# Mutating an antibody Fv against a Deinococcus transcriptional regulator

The target was a Deinococcus transcriptional regulator with an XRE-family HTH domain.

Target sequence: MAKAKEVKTLEEWRAHRGLTVQAMADAAGLTRGAMGDYIKGRKEPGIRLAYRIAGALGVDVTQIANWRPESGGERGSASEDLAAASR

Starting Fv, with heavy and light chains each numbered sequentially: VH: QVQLQESGPGLVKPSGTLSLTCAVSGGSDDDISLYTWVRQPPGRGLEWIGEITSNKKTSYNPSLKSRVTISVDQSKSQFSLKLTSVTAADTAVYYCLRPDSDGLAWGQGTLVTVSS VL: DIQLTQSPSSLSASVGDRVTITCRASQSVSIALNWYQQKPGKAPKFLIFSGRFLFSGVPSRFSGGGSGTDFTLTISSLQPEDFATYYCQQTNSNYPTFGQGTKVEIK

Predicted starting complex, target first:
Amino acid sequence: MAKAKEVKTLEEWRAHRGLTVQAMADAAGLTRGAMGDYIKGRKEPGIRLAYRIAGALGVDVTQIANWRPESGGERGSASEDLAAASR
Amino acid sequence: QVQLQESGPGLVKPSGTLSLTCAVSGGSDDDISLYTWVRQPPGRGLEWIGEITSNKKTSYNPSLKSRVTISVDQSKSQFSLKLTSVTAADTAVYYCLRPDSDGLAWGQGTLVTVSS
Amino acid sequence: DIQLTQSPSSLSASVGDRVTITCRASQSVSIALNWYQQKPGKAPKFLIFSGRFLFSGVPSRFSGGGSGTDFTLTISSLQPEDFATYYCQQTNSNYPTFGQGTKVEIK
Repeated sequence: MAKAKEVKTLEEWRAHRGLTVQAMADAAGLTRGAMGDYIKGRKEPGIRLAYRIAGALGVDVTQIANWRPESGGERGSASEDLAAASR
Repeated sequence: QVQLQESGPGLVKPSGTLSLTCAVSGGSDDDISLYTWVRQPPGRGLEWIGEITSNKKTSYNPSLKSRVTISVDQSKSQFSLKLTSVTAADTAVYYCLRPDSDGLAWGQGTLVTVSS
Repeated sequence: DIQLTQSPSSLSASVGDRVTITCRASQSVSIALNWYQQKPGKAPKFLIFSGRFLFSGVPSRFSGGGSGTDFTLTISSLQPEDFATYYCQQTNSNYPTFGQGTKVEIK
């Protein structure tokens, strides 16, 4: 049976990878401040940026708890778009 | 900026419990932190023991899972490791680690010897 | 469990030499591969994250490459302070593992 992929928040992924916020920002092509905003949930990225951030962590966008439908609620942002795109 | 210091007994008898505390000082005010223990037997490689998040989610090395507990006390800025039923194979330098938003912090390491 | 095998286990080289260390994973770890440097009696120091990105303050003579199962750490011109043991670490799984280490000695 295929194993379920691990799901973590952005901060949990960052810490698990051993990354500083600056290092994660550099890998995603963002400023440290912008990366901090996504990590803290002050902003939600559009779909292209969500893929870039997930790529910086080496994971699928669906593995980022911040952007899953149950954490995002209704409509709105990258998590909803990512669910649609991944189909 | 973040500083970590391991403390605890340096000698533990076989079948006993290894208990270590890591005191955390300095660092940035991040909402969620990850607290990690790693060990290194003398002259050997590194072994990840486990981690706990500030919201109390734990992950443990499967080979140690039945014997290990990691806990965090944010009010004291401390986290801890307990490893039960120790043998000579548990002799190692134990490191606490906190990947912080502004830096990567390792403790200095503390040697724990399991011997009669 | 994801096992990491480093090659070589040890090497001797002269100041100025180009040194390459490899890390092979038993299954794909995507880009989730870090490199550490450890000197005797010291905690490990983070060198490379995500296979190729230098950690802040690491000299540019260090570089990383690869993805999936095959990764390299290269020191383009070995310096006296590069005497150390080098470890790879995967964080692709919820259970990180380390390679066995590569000891670099200067002739």

All structures and binding effects were computed rather than measured, and could be mistaken.

Round 1. Heavy Gly103Leu replaced a CDR-H3 glycine that only grazed target Thr20. With this mutation in place, the antibody was predicted to bind more tightly, and the leucine was carried forward. It too merely grazed Thr20, but heavy Leu104 now packed against that residue and light Ile31 against target Leu57. Any benefit was probably indirect, perhaps through a shift in the loop.

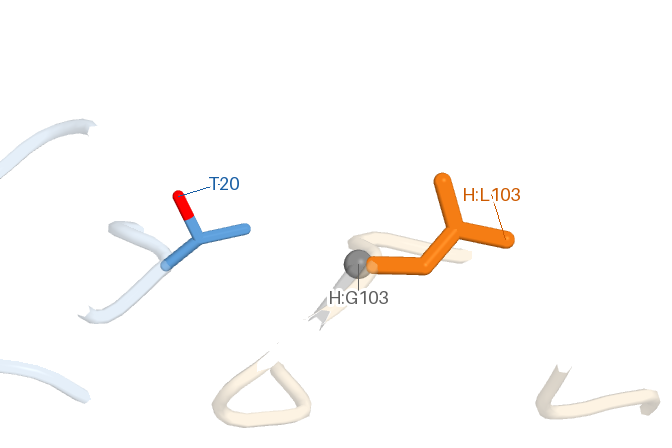
Heavy Gly103Leu beside target Thr20, with the old residue in gray, the new one in orange and the target in blue. Only one of the repeated predictions is pictured each time, with dashes for its possible hydrogen bonds; a bond that most other predictions lack is treated as absent in the text.

Round 2. Heavy Asp31Ser + light Phe49Leu changed an aspartate salt-bridged to target Lys40 and a framework phenylalanine resting on target Leu19 and Ala23. Within the antibody, these changes greatly decreased predicted affinity, and they were dropped. No reliable bound structure emerged. Losing either the charge pair or the aromatic packing could have been responsible.

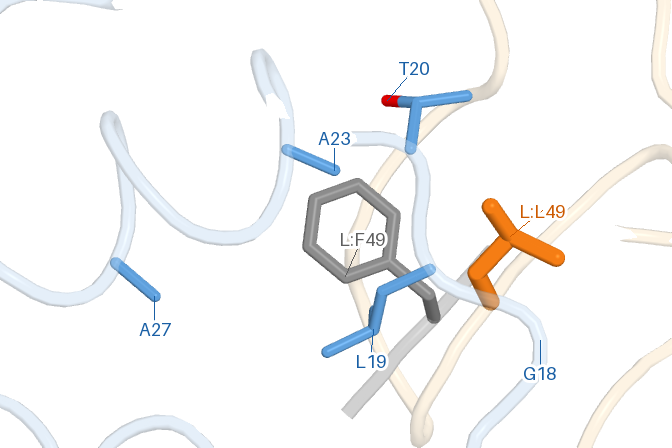
Light Phe49Leu with target Gly18, Leu19, Thr20, Ala23 and Ala27.

Round 3. Heavy Leu104Asn + light Pro96Lys replaced a CDR-H3 leucine lying across target Gly18, Leu19 and Thr20, and a CDR-L3 proline against target His16. Given both mutations, affinity was expected to rise greatly, and both were kept. Heavy Asn104 only brushed Gly18, whereas light Lys96 retained the His16 packing and hydrogen-bonded to its backbone. Lysine's long chain and terminal amine may suit that double role. However, heavy Asp100 also gained a salt bridge to target Arg14 while other polar contacts disappeared, and neither mutation could be credited alone.

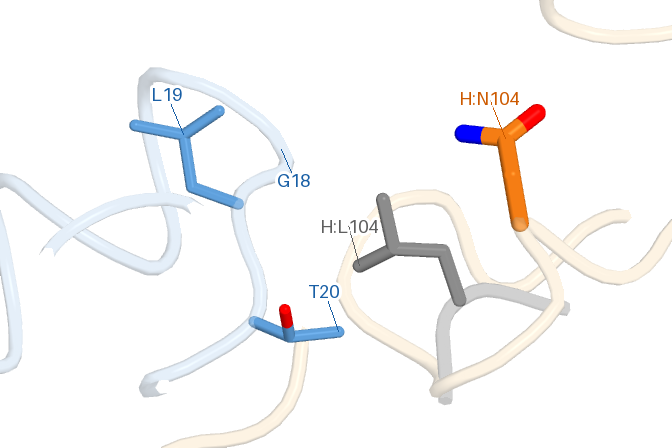
Heavy Leu104Asn with target Gly18, Leu19 and Thr20.

Round 4. Heavy Ile32Phe + heavy Asp100Tyr altered a CDR-H1 isoleucine touching target Glu11 and the aspartate paired with target Arg14. Judged against the best design so far, the pair conferred no clear change in predicted binding and was not kept. The phenylalanine spread over target Glu11, Glu12 and Ala15, while the tyrosine had a backbone hydrogen bond to Arg14 in place of the salt bridge. Added packing may have offset lost charge pairing.

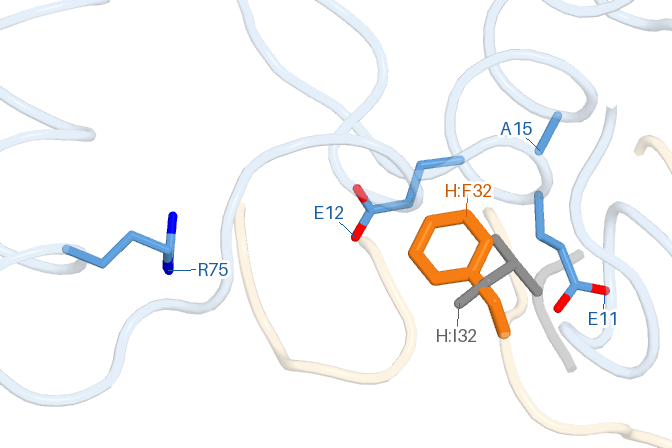
Heavy Ile32Phe with target Glu11, Glu12, Ala15 and Arg75.

Round 5. Heavy Asp31Glu + light Ser50Arg lengthened the acid near target Lys40 and Glu11, and replaced a CDR-L2 serine that skimmed target Leu19 and Ala56. The combination was predicted to be highly unfavorable for binding and was discarded. The complex could not be modelled with confidence. The longer acid may have misplaced its charge, or the arginine may have crowded a nonpolar patch.

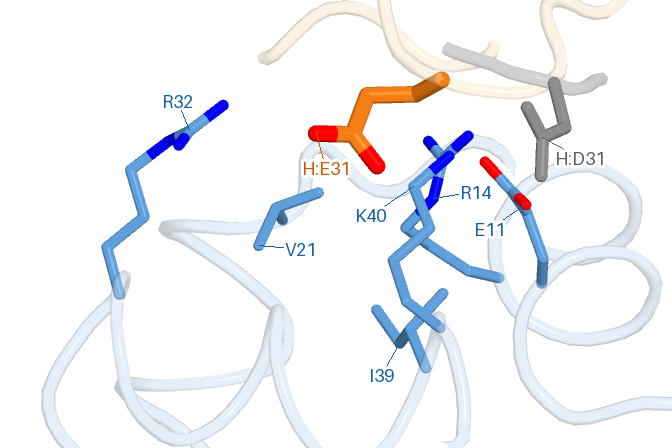
Heavy Asp31Glu among target residues including Glu11, Arg14 and Lys40.

Round 6. Heavy Pro99Val exchanged a CDR-H3 proline that scarcely reached target Gly18. Computed against the best design so far, the outcome was positive for binding, and the valine stayed. It packed against target Gly18 and Leu19, suggesting that a branched nonpolar side chain fitted this loop better. Heavy Ser101 regained a backbone hydrogen bond with target Val21, and heavy Asp102 a salt bridge with target Arg32, although heavy Asp100 lost its bridge to target Arg14.

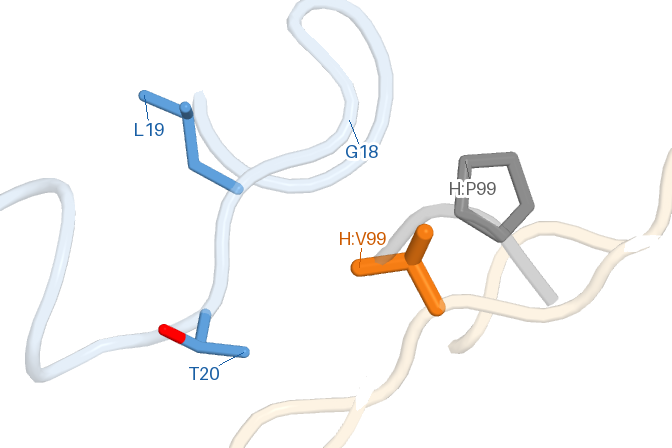
Heavy Pro99Val with target Gly18, Leu19 and Thr20.

Round 7. Heavy Leu103Gly + light Ala32Asn removed the leucine grazing target Thr20 and replaced a CDR-L1 alanine set against target Arg17. Once both were introduced, the antibody was predicted to bind more tightly, and this became the best design so far. The glycine still grazed Thr20. The asparagine kept the packing and hydrogen-bonded to Arg17 and the backbone of target Leu57. Its amide, both donor and acceptor, was the likelier source of the gain, though it was not introduced alone.

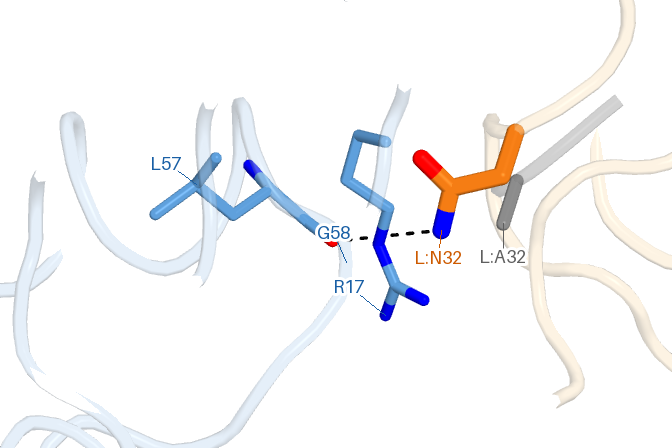
Light Ala32Asn with target Arg17, Leu57 and Gly58.

Round 8. Heavy Ile32Tyr + light Phe53Val changed the isoleucine now covering target Glu11, Glu12 and Ala15, and a CDR-L2 ring on target Asp26 and Ala27. These changes decreased the antibody's modelled affinity and were set aside. Both new side chains kept the same packing partners, but heavy Asp31 lost its salt bridge to target Lys40. The tyrosine may have displaced its neighbor, or the valine may have covered the target helix less well.

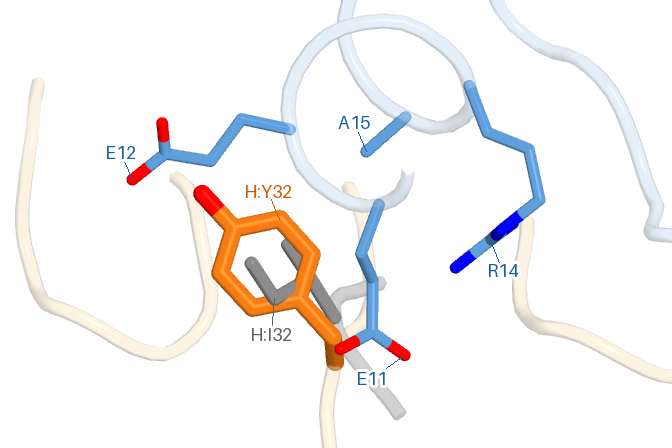
Heavy Ile32Tyr with target Glu11, Glu12, Arg14 and Ala15.

Round 9. Light Asn32Phe replaced the amide bonded to target Arg17 and Leu57. In this case affinity was expected to fall steeply, so the asparagine remained. The ring lay against target Arg17, Ala56, Leu57 and Gly58 but made neither hydrogen bond. This single mutation suggested that polar pairing mattered more here than broad contact.

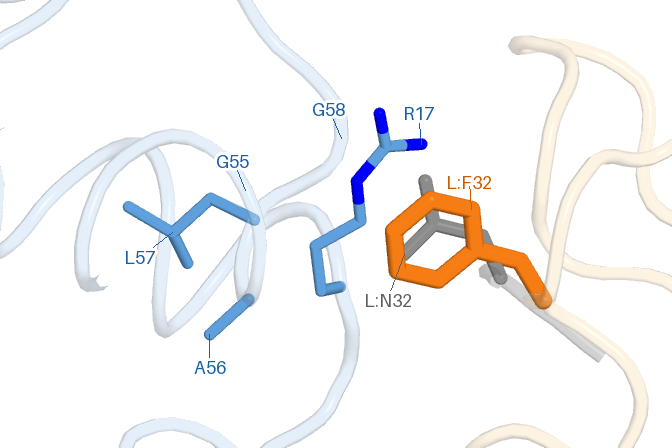
Light Asn32Phe with target Arg17 and Gly55 through Gly58.

Round 10. Light Asn32Lys + light Thr91Ala changed the same asparagine and a CDR-L3 threonine with a backbone hydrogen bond to target Arg17. Judged against the best design so far, the pair conferred much weaker predicted binding and was rejected. The alanine preserved the backbone bond. The lysine reached the backbone of target Gly58 but put a positive charge beside Arg17, making repulsion a plausible contributor.

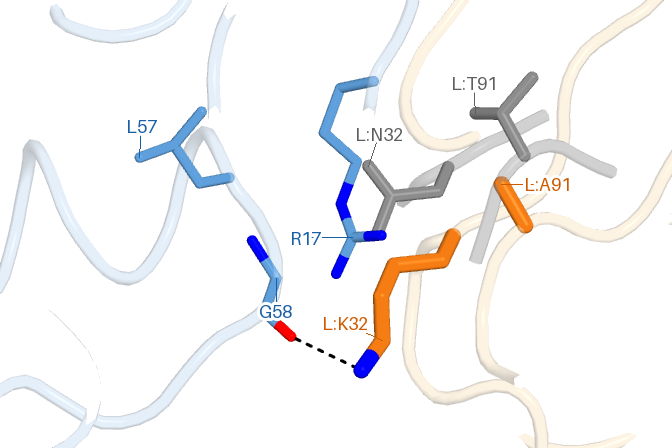
Light Asn32Lys + light Thr91Ala with target Arg17, Leu57 and Gly58.

Round 11. Heavy Asp100Glu + light Ser50Trp altered two residues in marginal contact, the aspartate with target Arg14, Leu19 and Thr20, and the serine with target Leu19 and Ala27. The pair was computed to be strongly unfavorable for binding and was not retained. The glutamate stayed marginal, while the tryptophan pressed against target Leu19, Met24, Ala27, Ala56 and Leu57. Light Phe49 and Phe53 both lost their packing with target Asp26, so the large ring may have wedged the surfaces apart.

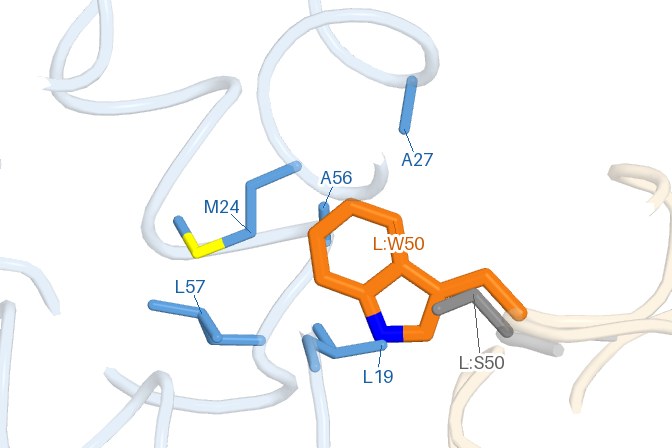
Light Ser50Trp with target Leu19, Met24, Ala27, Ala56 and Leu57.

Round 12. Heavy Ser33Ile replaced a CDR-H1 serine with no lasting target contact. Compared with the best design so far, the computed outcome was negative for binding, and the serine stayed. The isoleucine found no partner either, while heavy Asp31 lost packing with target Glu11 and light Asn32 its bond to target Leu57. The extra bulk may have shifted how the antibody sat.

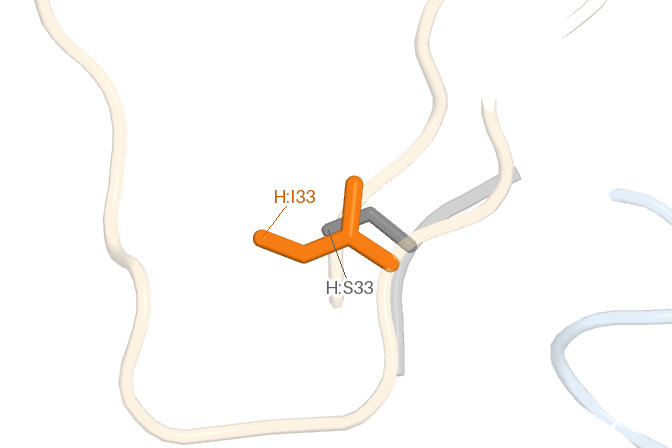
Heavy Ser33Ile, with no target residue near enough to draw.

Round 13. Heavy Asn55Ser + light Phe49Trp changed a CDR-H2 asparagine brushing target Glu12 and the framework ring on target Ala23 and Asp26. With both in place, the antibody was predicted to bind more loosely, and neither was kept. The serine made no consistent contact, and the tryptophan added target Leu19 to the ring's partners. These contacts did not explain the decline.

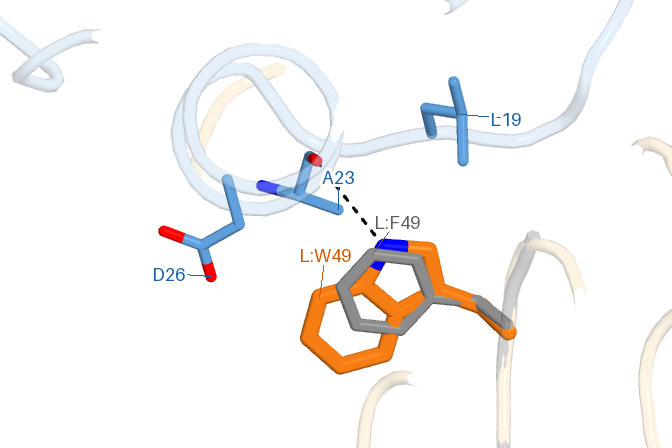
Light Phe49Trp with target Leu19, Ala23 and Asp26.

Round 14. Heavy Lys57Ser shortened a CDR-H2 lysine that had no stable hold on the target. The change did not appreciably alter predicted affinity and was not carried forward. The serine also lacked a partner, so the position probably contributed little.

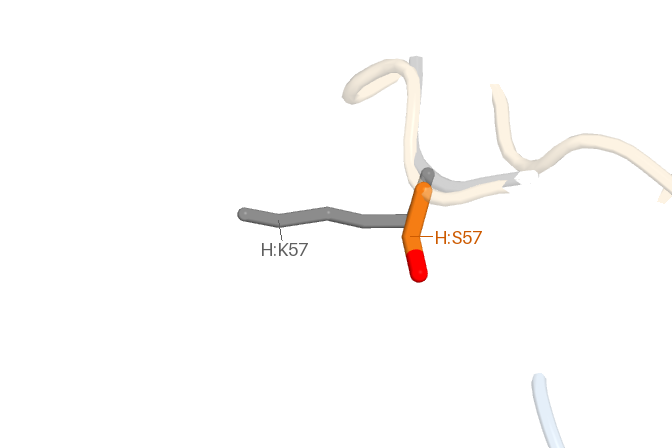
Heavy Lys57Ser, with no target residue within drawing range.

Round 15. Heavy Ser59Asn modified another CDR-H2 residue without a regular target partner. With this mutation, affinity was expected to stay about level, and the serine was retained. The asparagine just reached target His16, and light Asn32 lost its hydrogen bond to target Arg17, hinting that this one bond was not decisive.

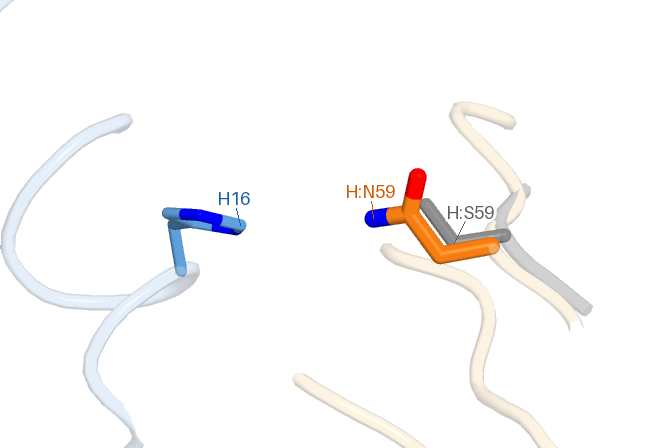
Heavy Ser59Asn with target His16.

Round 16. Heavy Asn55His replaced the asparagine at the edge of target Glu12. Judged against the best design so far, it conferred essentially no change in modelled binding and was left out. The histidine made no persistent contact, suggesting that the slight touch on Glu12 was dispensable.

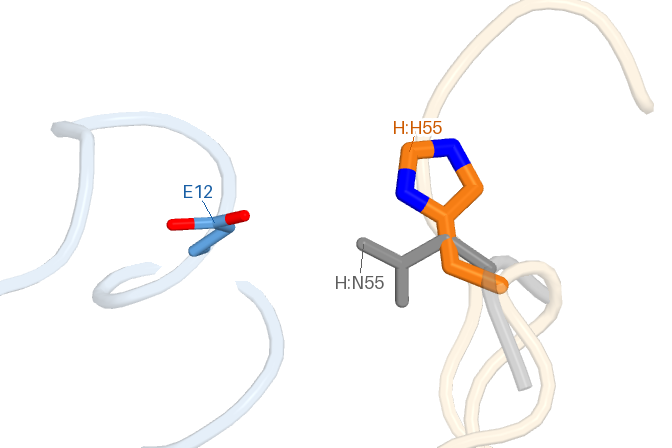
Heavy Asn55His with target Glu12.

The best design overall came from round 7 and was predicted to bind far better than the starting Fv. It carried heavy Pro99Val + heavy Leu104Asn + light Ala32Asn + light Pro96Lys, with heavy position 103 back at glycine.

Final Fv: VH: QVQLQESGPGLVKPSGTLSLTCAVSGGSDDDISLYTWVRQPPGRGLEWIGEITSNKKTSYNPSLKSRVTISVDQSKSQFSLKLTSVTAADTAVYYCLRVDSDGNAWGQGTLVTVSS VL: DIQLTQSPSSLSASVGDRVTITCRASQSVSINLNWYQQKPGKAPKFLIFSGRFLFSGVPSRFSGGGSGTDFTLTISSLQPEDFATYYCQQTNSNYKTFGQGTKVEIK

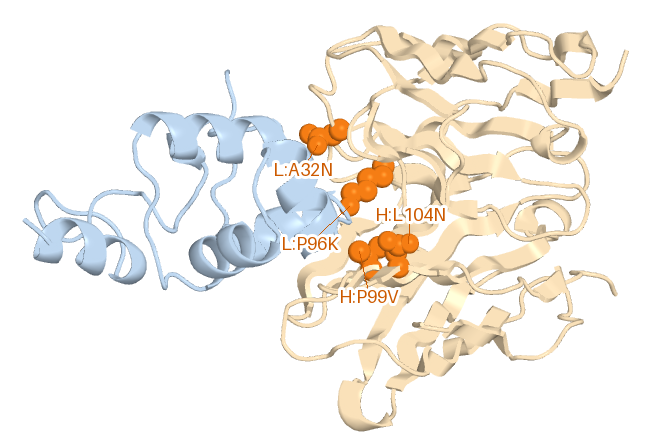
The final complex, with the target in pale blue, the antibody in pale orange and side chains that differ from the start as orange spheres.

The predictions favored a binder that gripped target Glu11 through Ala27, with hydrogen bonds around His16 and Arg17 and compact packing at Gly18 and Leu19. Single mutations supported a small neutral amide at light 32 and valine at heavy 99. Lysine at light 96, bonded to the backbone of target His16, was favored together with asparagine at heavy 104. Around this center, heavy Asp31 and Asp102 paired with target Lys40 and Arg32, heavy Ile32 and Leu34 covered target Ala15, and light Phe49 and Phe53 lay along target Ala23, Asp26 and Ala27. These acids and nonpolar side chains appeared worth preserving, although none was changed alone.

The predictions disfavored an aromatic ring at light 32 and isoleucine at heavy 33. Paired mutations also argued, less certainly, against positive charge at light 32, large side chains at light 50, and replacing heavy Asp31 or light Phe49. Single changes in CDR-H2 made little difference, and larger rings that touched more of the target brought no predicted gain in any variant tried.